Mutating an antibody Fv against a bacterial tRNA deaminase

The target is tRNA(adenine(34)) deaminase from Bacteroidota.

Target sequence: MLRQTNYEEQGHNLTETLNDVTAHAEMQVITSASEYLGSKFLNDCTLYVSLEPCVMCAGAITWARFGRVVIGAKDDKKGFSKINQEIIPKTIELKYGILENDSSEMLSRFFKKLR

Starting Fv, numbered sequentially along each chain: VH: QVQLVQSGAEVKKPGSSVKVSCKASGGSFRTSNYSWVRQAPGQGLEWMGWILPGSRNTNYAQKFQGRVIITADESSNTAYMELNSLKSEDTAVYYCAKVRIDIFIDGGGPGFTGMDIWGQGTMVTVSS VL: DIVLTQTPLSLPVSLGDQASISCRSSQSIVFSNGNTFLHWYLQKPGQSPKLLIYKVSNRYSGVPDRFSGSGSGTDFTLKISRVEAEDLGVYFCSQYTKDRRFTFGAGTKLELK

The two are predicted to dock like this:
Amino acid sequence: MLRQTNYEEQGHNLTETLNDVTAHAEMQVITSASEYLGSKFLNDCTLYVSLEPCVMCAGAITWARFGRVVIGAKDDKKGFSKINQEIIPKTIELKYGILENDSSEMLSRFFKKLR
Amino acid sequence: QVQLVQSGAEVKKPGSSVKVSCKASGGSFRTSNYSWVRQAPGQGLEWMGWILPGSRNTNYAQKFQGRVIITADESSNTAYMELNSLKSEDTAVYYCAKVRIDIFIDGGGPGFTGMDIWGQGTMVTVSS
Amino acid sequence: DIVLTQTPLSLPVSLGDQASISCRSSQSIVFSNGNTFLHWYLQKPGQSPKLLIYKVSNRYSGVPDRFSGSGSGTDFTLKISRVEAEDLGVYFCSQYTKDRRFTFGAGTKLELK
Repeated sequence: MLRQTNYEEQGHNLTETLNDVTAHAEMQVITSASEYLGSKFLNDCTLYVSLEPCVMCAGAITWARFGRVVIGAKDDKKGFSKINQEIIPKTIELKYGILENDSSEMLSRFFKKLR
Repeated sequence: QVQLVQSGAEVKKPGSSVKVSCKASGGSFRTSNYSWVRQAPGQGLEWMGWILPGSRNTNYAQKFQGRVIITADESSNTAYMELNSLKSEDTAVYYCAKVRIDIFIDGGGPGFTGMDIWGQGTMVTVSS
Repeated sequence: DIVLTQTPLSLPVSLGDQASISCRSSQSIVFSNGNTFLHWYLQKPGQSPKLLIYKVSNRYSGVPDRFSGSGSGTDFTLKISRVEAEDLGVYFCSQYTKDRRFTFGAGTKLELK
């Protein structure tokens, strides 16, 4: 990979750019965090995600062993909970809809752009 | 439950060095930020630096750059702060504190929340 | 370096009063993702500091709801709706920005009249 790692860089969906169907923003951010901290596990870390992860990324979150995950909005189309809520086990503290109203409005604008 | 237990009080002469230990129990040592904060008698809080034990990355306050060395030993879950070339104005209580790390998908990189667990403090007195 | 200026430095109150403490940063401390890492601590006499509020407005576990934080950009406020005896002590604000360094305000002593 020729792209430099940037600890402050926002994760992007790069599936088309990299010809890699697993290159979701969540995957990139977990990798970057592990490198920055020098640890393959991210226990005692809190993950903040504005939109509910897909089943693949939920699996990655579970394998990273986050202490807590905060999800801003559900994704009724591609979210992991549409398939199975227990993909993220109860050992990981999971919270929904704690993000501020501004975060919800920002997500709505984002989805309009993706159409 | 994370607990931080620091080494005992020390009396030092000017020009010498001090090394304070901070032993963590509970939680995950390598996925936390361990910060050092001092407080001179009757004064406010002064951040000195932090370490990420897993990567051994450090960051120091400009005032202490070149005089402070912060290290971590994963085998004992202990962080250390060494302050060199001591002066009387270095007389203070030295605290270690754990910082929880927030990770954001939407960018900004890892964020350091507040110092949620503090050690009991170590009094260091510098006098001739 | 980012300087945090707290006002007032001393705040005499009667029990049951509302108290308000200001923290002003020398420049914006908003992170690129919109988060602001502005925190509040209470230090009671003879004790280590304790986290009260993190990221502007979030109460830490076990902190009573009479404590609230607010603000944006450079101006931040901690409010206590009804001061109790256990709230007396010194309050510090703290920040963290992209230089990955912390700074503290000078502190505000909340004390009885």

All structures and binding outcomes described here are predicted by computation, not measured in a laboratory.

Step 1. With heavy L52V, the modelled interface deteriorates sharply. Heavy Leu52, in CDR-H2, rests against target Tyr36 and Leu37, whereas the valine variant cannot be placed reliably on the target. Valine is one carbon shorter and, with the rest of the binder unchanged, may leave this hydrophobic patch too thinly covered. The starting design remains the parent sequence.

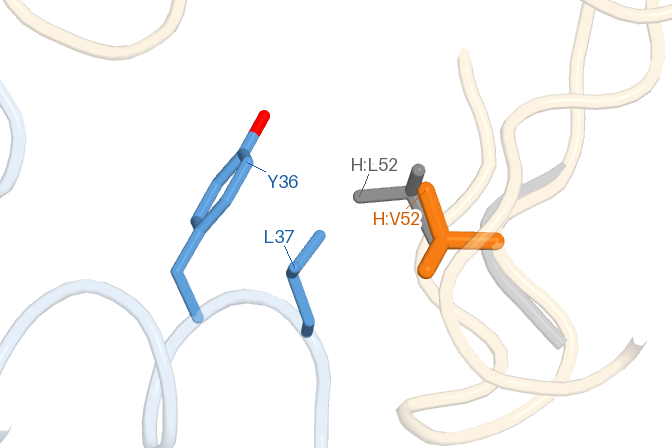
Heavy L52V laid onto the earlier pose beside target Tyr36 and Leu37, with the old side chain gray, the new one orange and target residues blue. Throughout, dashed lines are the polar contacts of just the one model drawn; only those that persist from model to model count as bonds in the text.

Step 2. Light N33D leaves computed binding about the same and is not kept. The CDR-L1 asparagine has no consistent partner, while the aspartate touches and hydrogen-bonds to target Tyr7. The pose shifts, tying heavy Asp106 more closely to target Ser50 but breaking the backbone hydrogen bond between heavy Ile101 and target Thr46. These changes may cancel.

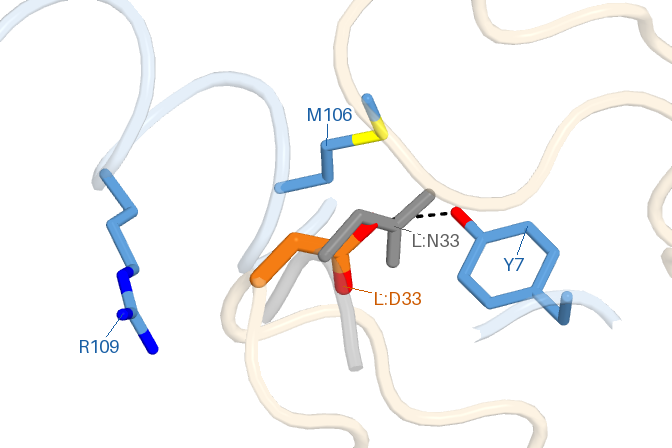
Light N33D near target Tyr7, Met106 and Arg109, with the old binder laid onto the new pose.

Step 3. Heavy L52V + heavy P110I + light K98S is predicted to bind more tightly and becomes the parent sequence. In CDR-H3, heavy Ile110 keeps the proline's contacts with target Tyr7 and Tyr36 and adds Ala33 and Leu37, while heavy Val52 holds only target Leu37. Light residue 98 trades a glancing contact with target Glu8 for one with Tyr7, and heavy Asp106 engages target Ser50 more fully. Since L52V fails alone, its companions appear to compensate, plausibly through isoleucine covering the same hydrophobic patch, though neither is tested separately.

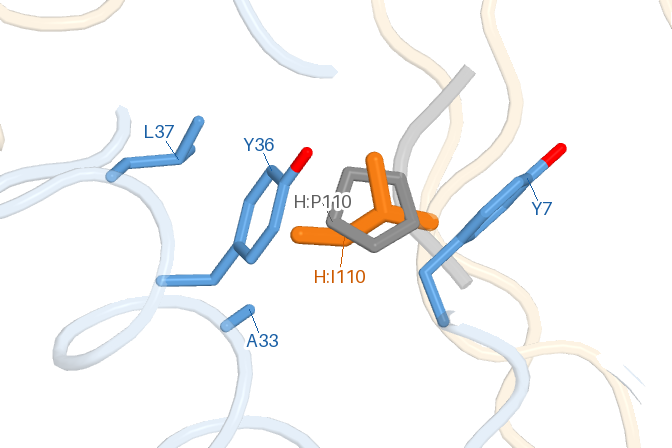
Heavy P110I with target Tyr7, Ala33, Tyr36 and Leu37.

Step 4. Heavy F104M scores below the parent sequence and is dropped. Both side chains at this CDR-H3 position lie against target Tyr48, but a flexible methionine probably fits the tyrosine less well than a flat aromatic ring does. Light Arg100 also loses its hydrogen bond and packing with target Tyr36.

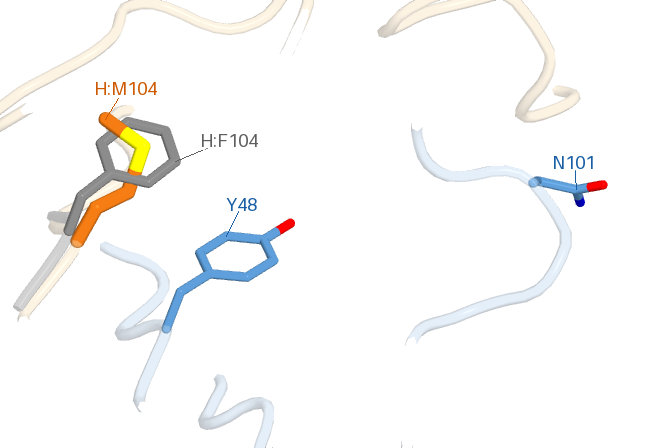
Heavy F104M with target Tyr48 and Asn101.

Step 5. For heavy V52M + D106G + I110A, computed binding goes down steeply, and the set is discarded. No dependable pose emerges. Glycine removes the side chain that hydrogen-bonds to target Ser50, alanine removes most of the bulk covering target Ala33, Tyr36 and Leu37, and methionine alters the fit at Leu37. Any of these could contribute.

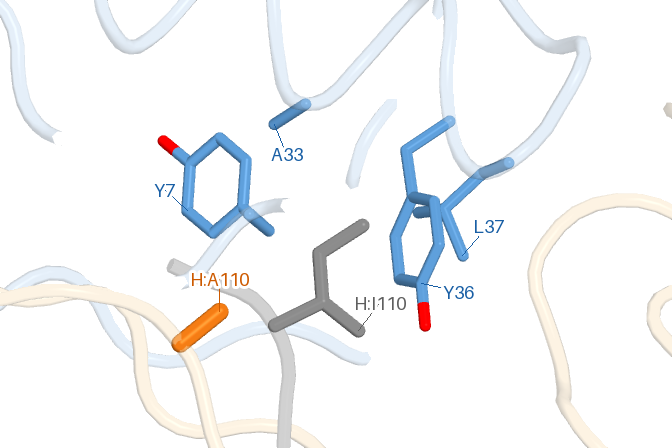
Heavy I110A with target Tyr7, Ala33, Tyr36 and Leu37.

Step 6. Heavy I110S is predicted to bind far more weakly and is rejected. The isoleucine sits among target Tyr7, Ala33, Tyr36 and Leu37, but with serine the complex cannot be modelled with confidence. This single mutation suggests that a small polar side chain cannot replace the hydrophobic packing here.

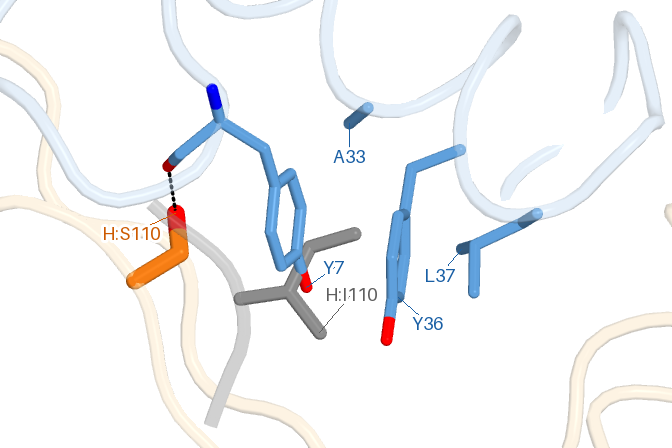
Heavy I110S with target Tyr7, Ala33, Tyr36 and Leu37.

Step 7. Light S98H scores about level with the parent sequence, which is retained. The CDR-L3 serine grazes target Tyr7, and histidine merely grazes Glu8 as well, as befits a position at the rim. Light Arg100 loses its hydrogen bond to target Tyr36 without evident cost.

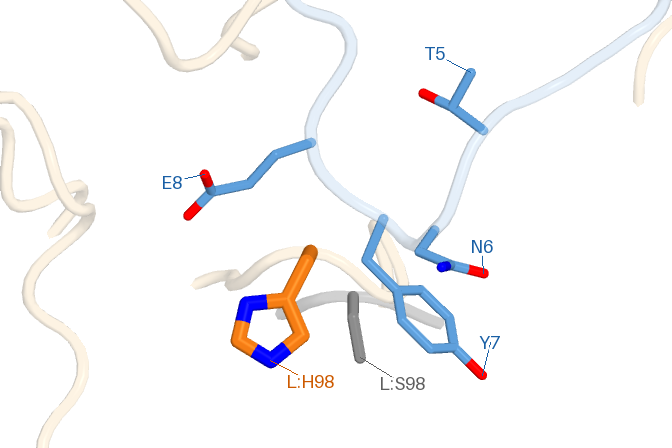
Light S98H with target Thr5, Asn6, Tyr7 and Glu8.

Step 8. With heavy I101A + light K55P, the modelled interface deteriorates greatly, and neither mutation is kept. Heavy Ile101 in CDR-H3 presses against target Cys45 and pairs its backbone with Thr46, whereas alanine only brushes that stretch. Light Pro55 in CDR-L2 gains a contact with target Met106 that the lysine lacks. Lost isoleucine packing is a likely cause, but proline could also distort its loop.

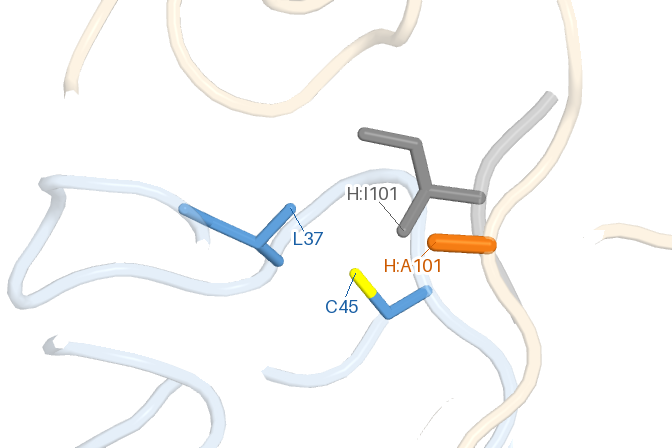
Heavy I101A with target Leu37 and Cys45.

Step 9. Heavy I110S + light N33D + light S98K scores far below the parent sequence and is set aside. The binder takes a different pose, with heavy Ser110 disengaged. Light Asp33 hydrogen-bonds to target Tyr36 but lies near the like charge of target Glu35, which light Lys98 hardly reaches. Step 6 suggests that I110S alone could account for the decline.

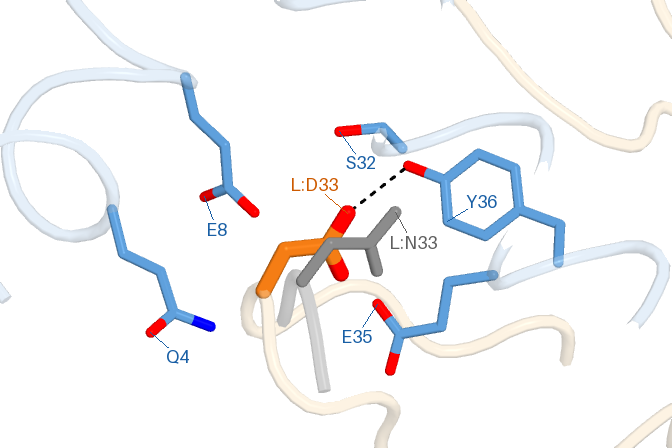
Light N33D near target Glu8, Glu35 and Tyr36, with the old binder laid onto the new pose.

Step 10. Computed binding goes down with heavy S28P + light F31L + light T97A, so the parent sequence stands. In CDR-H1, proline stays against target Asn43 and Asp44 but loses the serine's backbone hydrogen bond to Asp44, consistent with its lack of an amide hydrogen. Light Leu31 gives up the phenylalanine's contacts with target Tyr7 and Glu8, while light residue 97 has no stable partner in either form. The losses seem to outweigh new contacts with target Met106 and a salt bridge from heavy Lys98 to target Asp44.

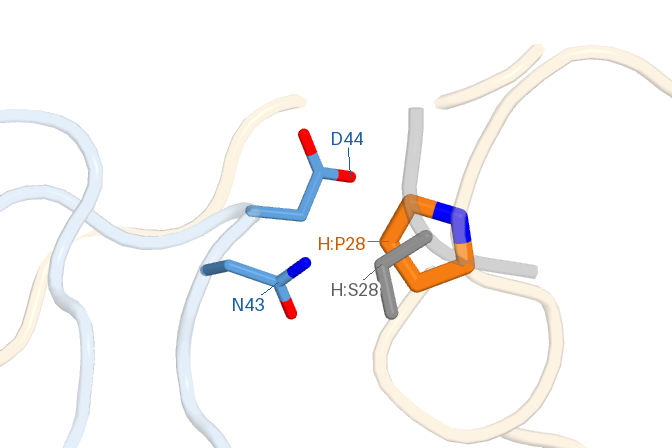
Heavy S28P with target Asn43 and Asp44.

Step 11. With heavy N57K, the modelled interface improves, and the mutation joins the parent sequence. The CDR-H2 asparagine hydrogen-bonds to the backbone of target Tyr36, whereas lysine lies against that residue. Its long aliphatic stem may suit the tyrosine better than a short polar amide does.

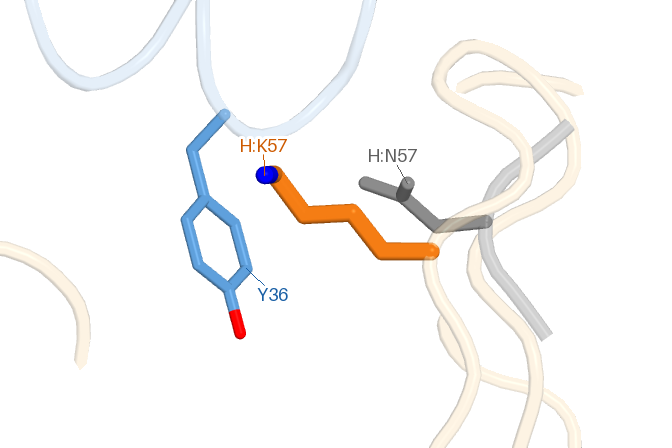
Heavy N57K with target Tyr36.

Step 12. Heavy T31S + D116G scores above the parent sequence and replaces it. Heavy residue 31 in CDR-H1 only skims the target loop around Phe41 before and after, and heavy residue 116 in CDR-H3 has no lasting contact. The pose shifts, however, so that heavy Lys98 forms a salt bridge with target Asp44 and heavy Ile110 reaches target Glu9. Removing the aspartate might free the lysine, but the two mutations cannot be disentangled.

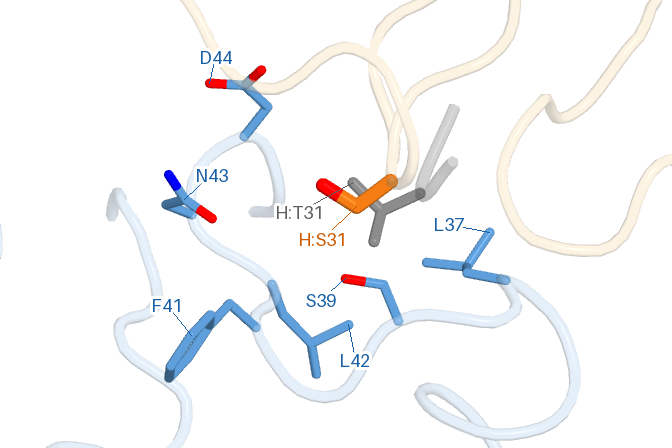
Heavy T31S with target Leu37, Ser39 and Phe41 through Asp44.

Step 13. Heavy G107S makes little difference to computed binding and is not adopted. Neither glycine nor serine at this CDR-H3 position steadily engages the target. A shift in pose separates heavy Ile110 from target Glu9, suggesting that this contact matters little.

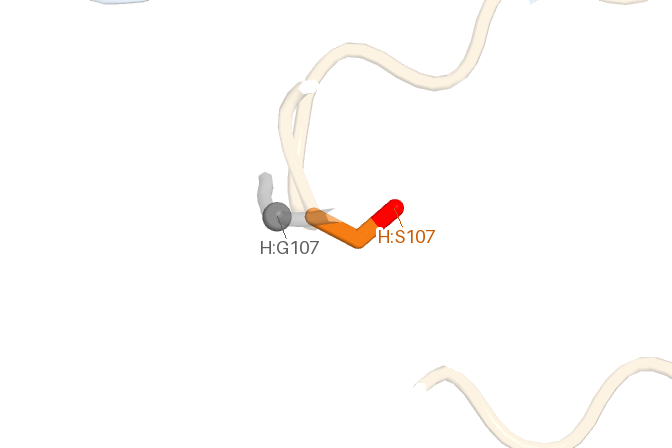
Heavy G107S, with no target residue close enough to be drawn.

Step 14. Heavy G109S is predicted to bind about as tightly as the parent sequence, which stays. A faint contact with target Glu9 gives way to an equally faint one with Tyr7, so serine seems to add little to CDR-H3. Again the pose moves and heavy Ile110 leaves target Glu9.

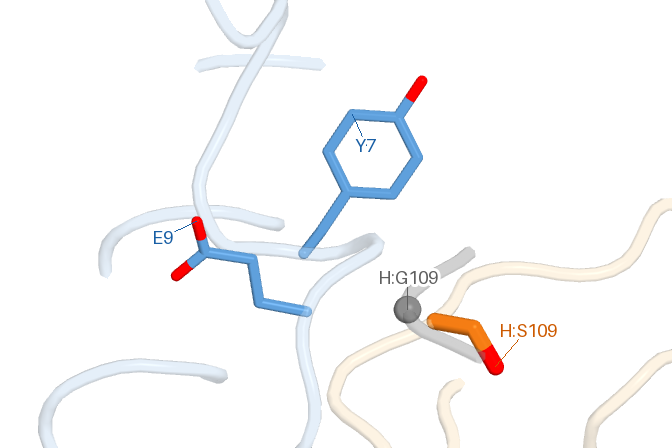
Heavy G109S with target Tyr7 and Glu9.

Step 15. With light N58H, computed binding is essentially unchanged, and the mutation is left out. The CDR-L2 histidine meets target Leu99, where asparagine has no regular partner. In the shifted pose, target Glu9 loses both its contact with heavy Ile110 and its salt bridge with light Arg100, perhaps offsetting the gain.

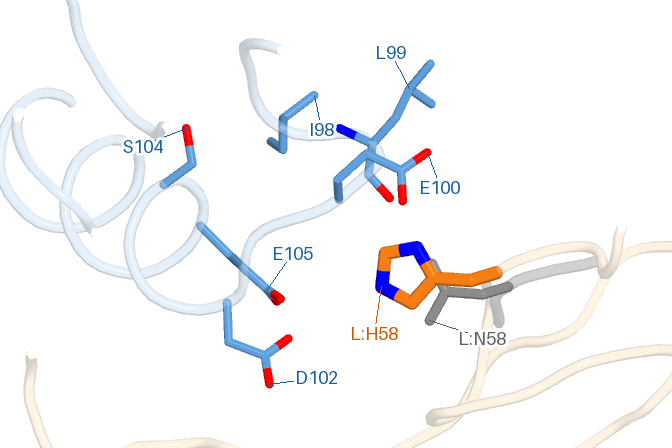
Light N58H with target Leu99 and nearby residues, including Ile98, Glu100 and Asp102.

Step 16. Heavy D102E + G109S scores on a par with the parent sequence and is not carried forward. The longer glutamate keeps the aspartate's packing against target Tyr48 and adds a hydrogen bond, while heavy Ser109 finds no steady partner. The pose shifts and the same target Glu9 contacts disappear as in step 15, so the added bond comes with no net advantage.

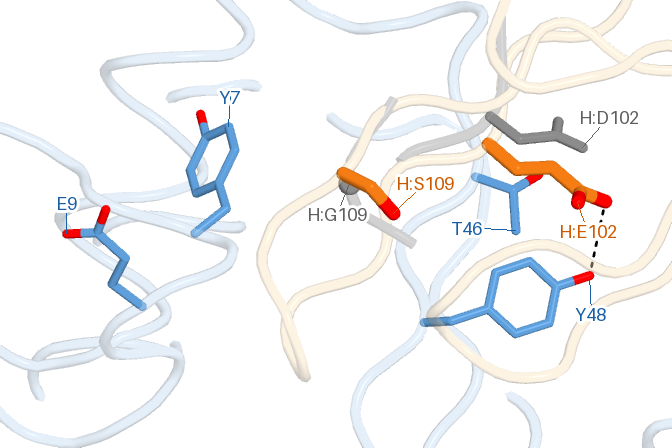
Heavy D102E + G109S with target Tyr7, Glu9, Thr46 and Tyr48.

The best design is that of step 12, which carries heavy T31S + L52V + N57K + P110I + D116G with light K98S. It is predicted to bind far more tightly than the starting design, and its interface is modelled with confidence.

Final sequence: VH: QVQLVQSGAEVKKPGSSVKVSCKASGGSFRSSNYSWVRQAPGQGLEWMGWIVPGSRKTNYAQKFQGRVIITADESSNTAYMELNSLKSEDTAVYYCAKVRIDIFIDGGGIGFTGMGIWGQGTMVTVSS VL: DIVLTQTPLSLPVSLGDQASISCRSSQSIVFSNGNTFLHWYLQKPGQSPKLLIYKVSNRYSGVPDRFSGSGSGTDFTLKISRVEAEDLGVYFCSQYTSDRRFTFGAGTKLELK

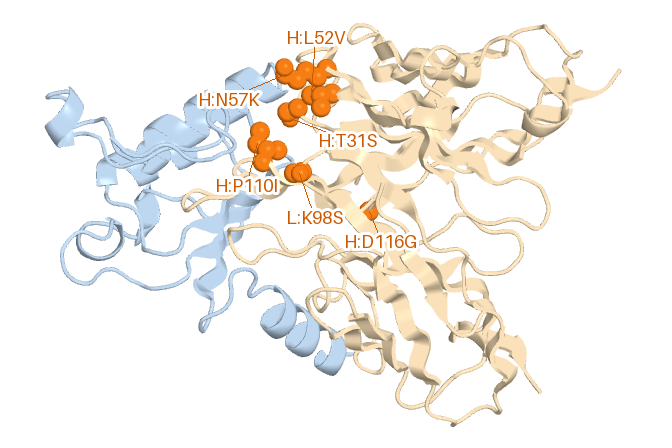
The whole final complex, with the target pale blue, the binder pale orange and the side chains that differ from the start as orange spheres.

The predictions favor a binder whose CDR-H3 runs along a target strand, pairing its backbone with target Thr46 and Tyr48 while heavy Ile101, Ile103 and Ile105 supply hydrophobic packing. An aromatic ring at heavy 104 is preferred to methionine against target Tyr48, and heavy Asp106 provides hydrogen bonds to target Ser50. Support for heavy Ile103 and Ile105 comes from contacts alone, and heavy Ile101 and Asp106 are changed only in combinations.

The other main site is the target helix bearing Ala33, Tyr36 and Leu37. Here the predictions favor a bulky hydrophobic side chain at heavy 110 and lysine over asparagine at heavy 57, with valine at heavy 52 faring well only in designs that also have heavy Ile110. Nearby, target Asp44 takes hydrogen bonds from heavy Ser28 and Ser32 and a salt bridge from heavy Lys98.

The changes to avoid are a small residue at heavy 110, shortening heavy Leu52 on its own and losing the ring at heavy 104. Less certainly, the predictions also disfavor trimming heavy Ile101, replacing light Phe31 and placing proline at heavy 28 or light 55. Extra contacts at the rim bring little computed benefit, so preserving the strand pairing and the hydrophobic cover of the helix comes first.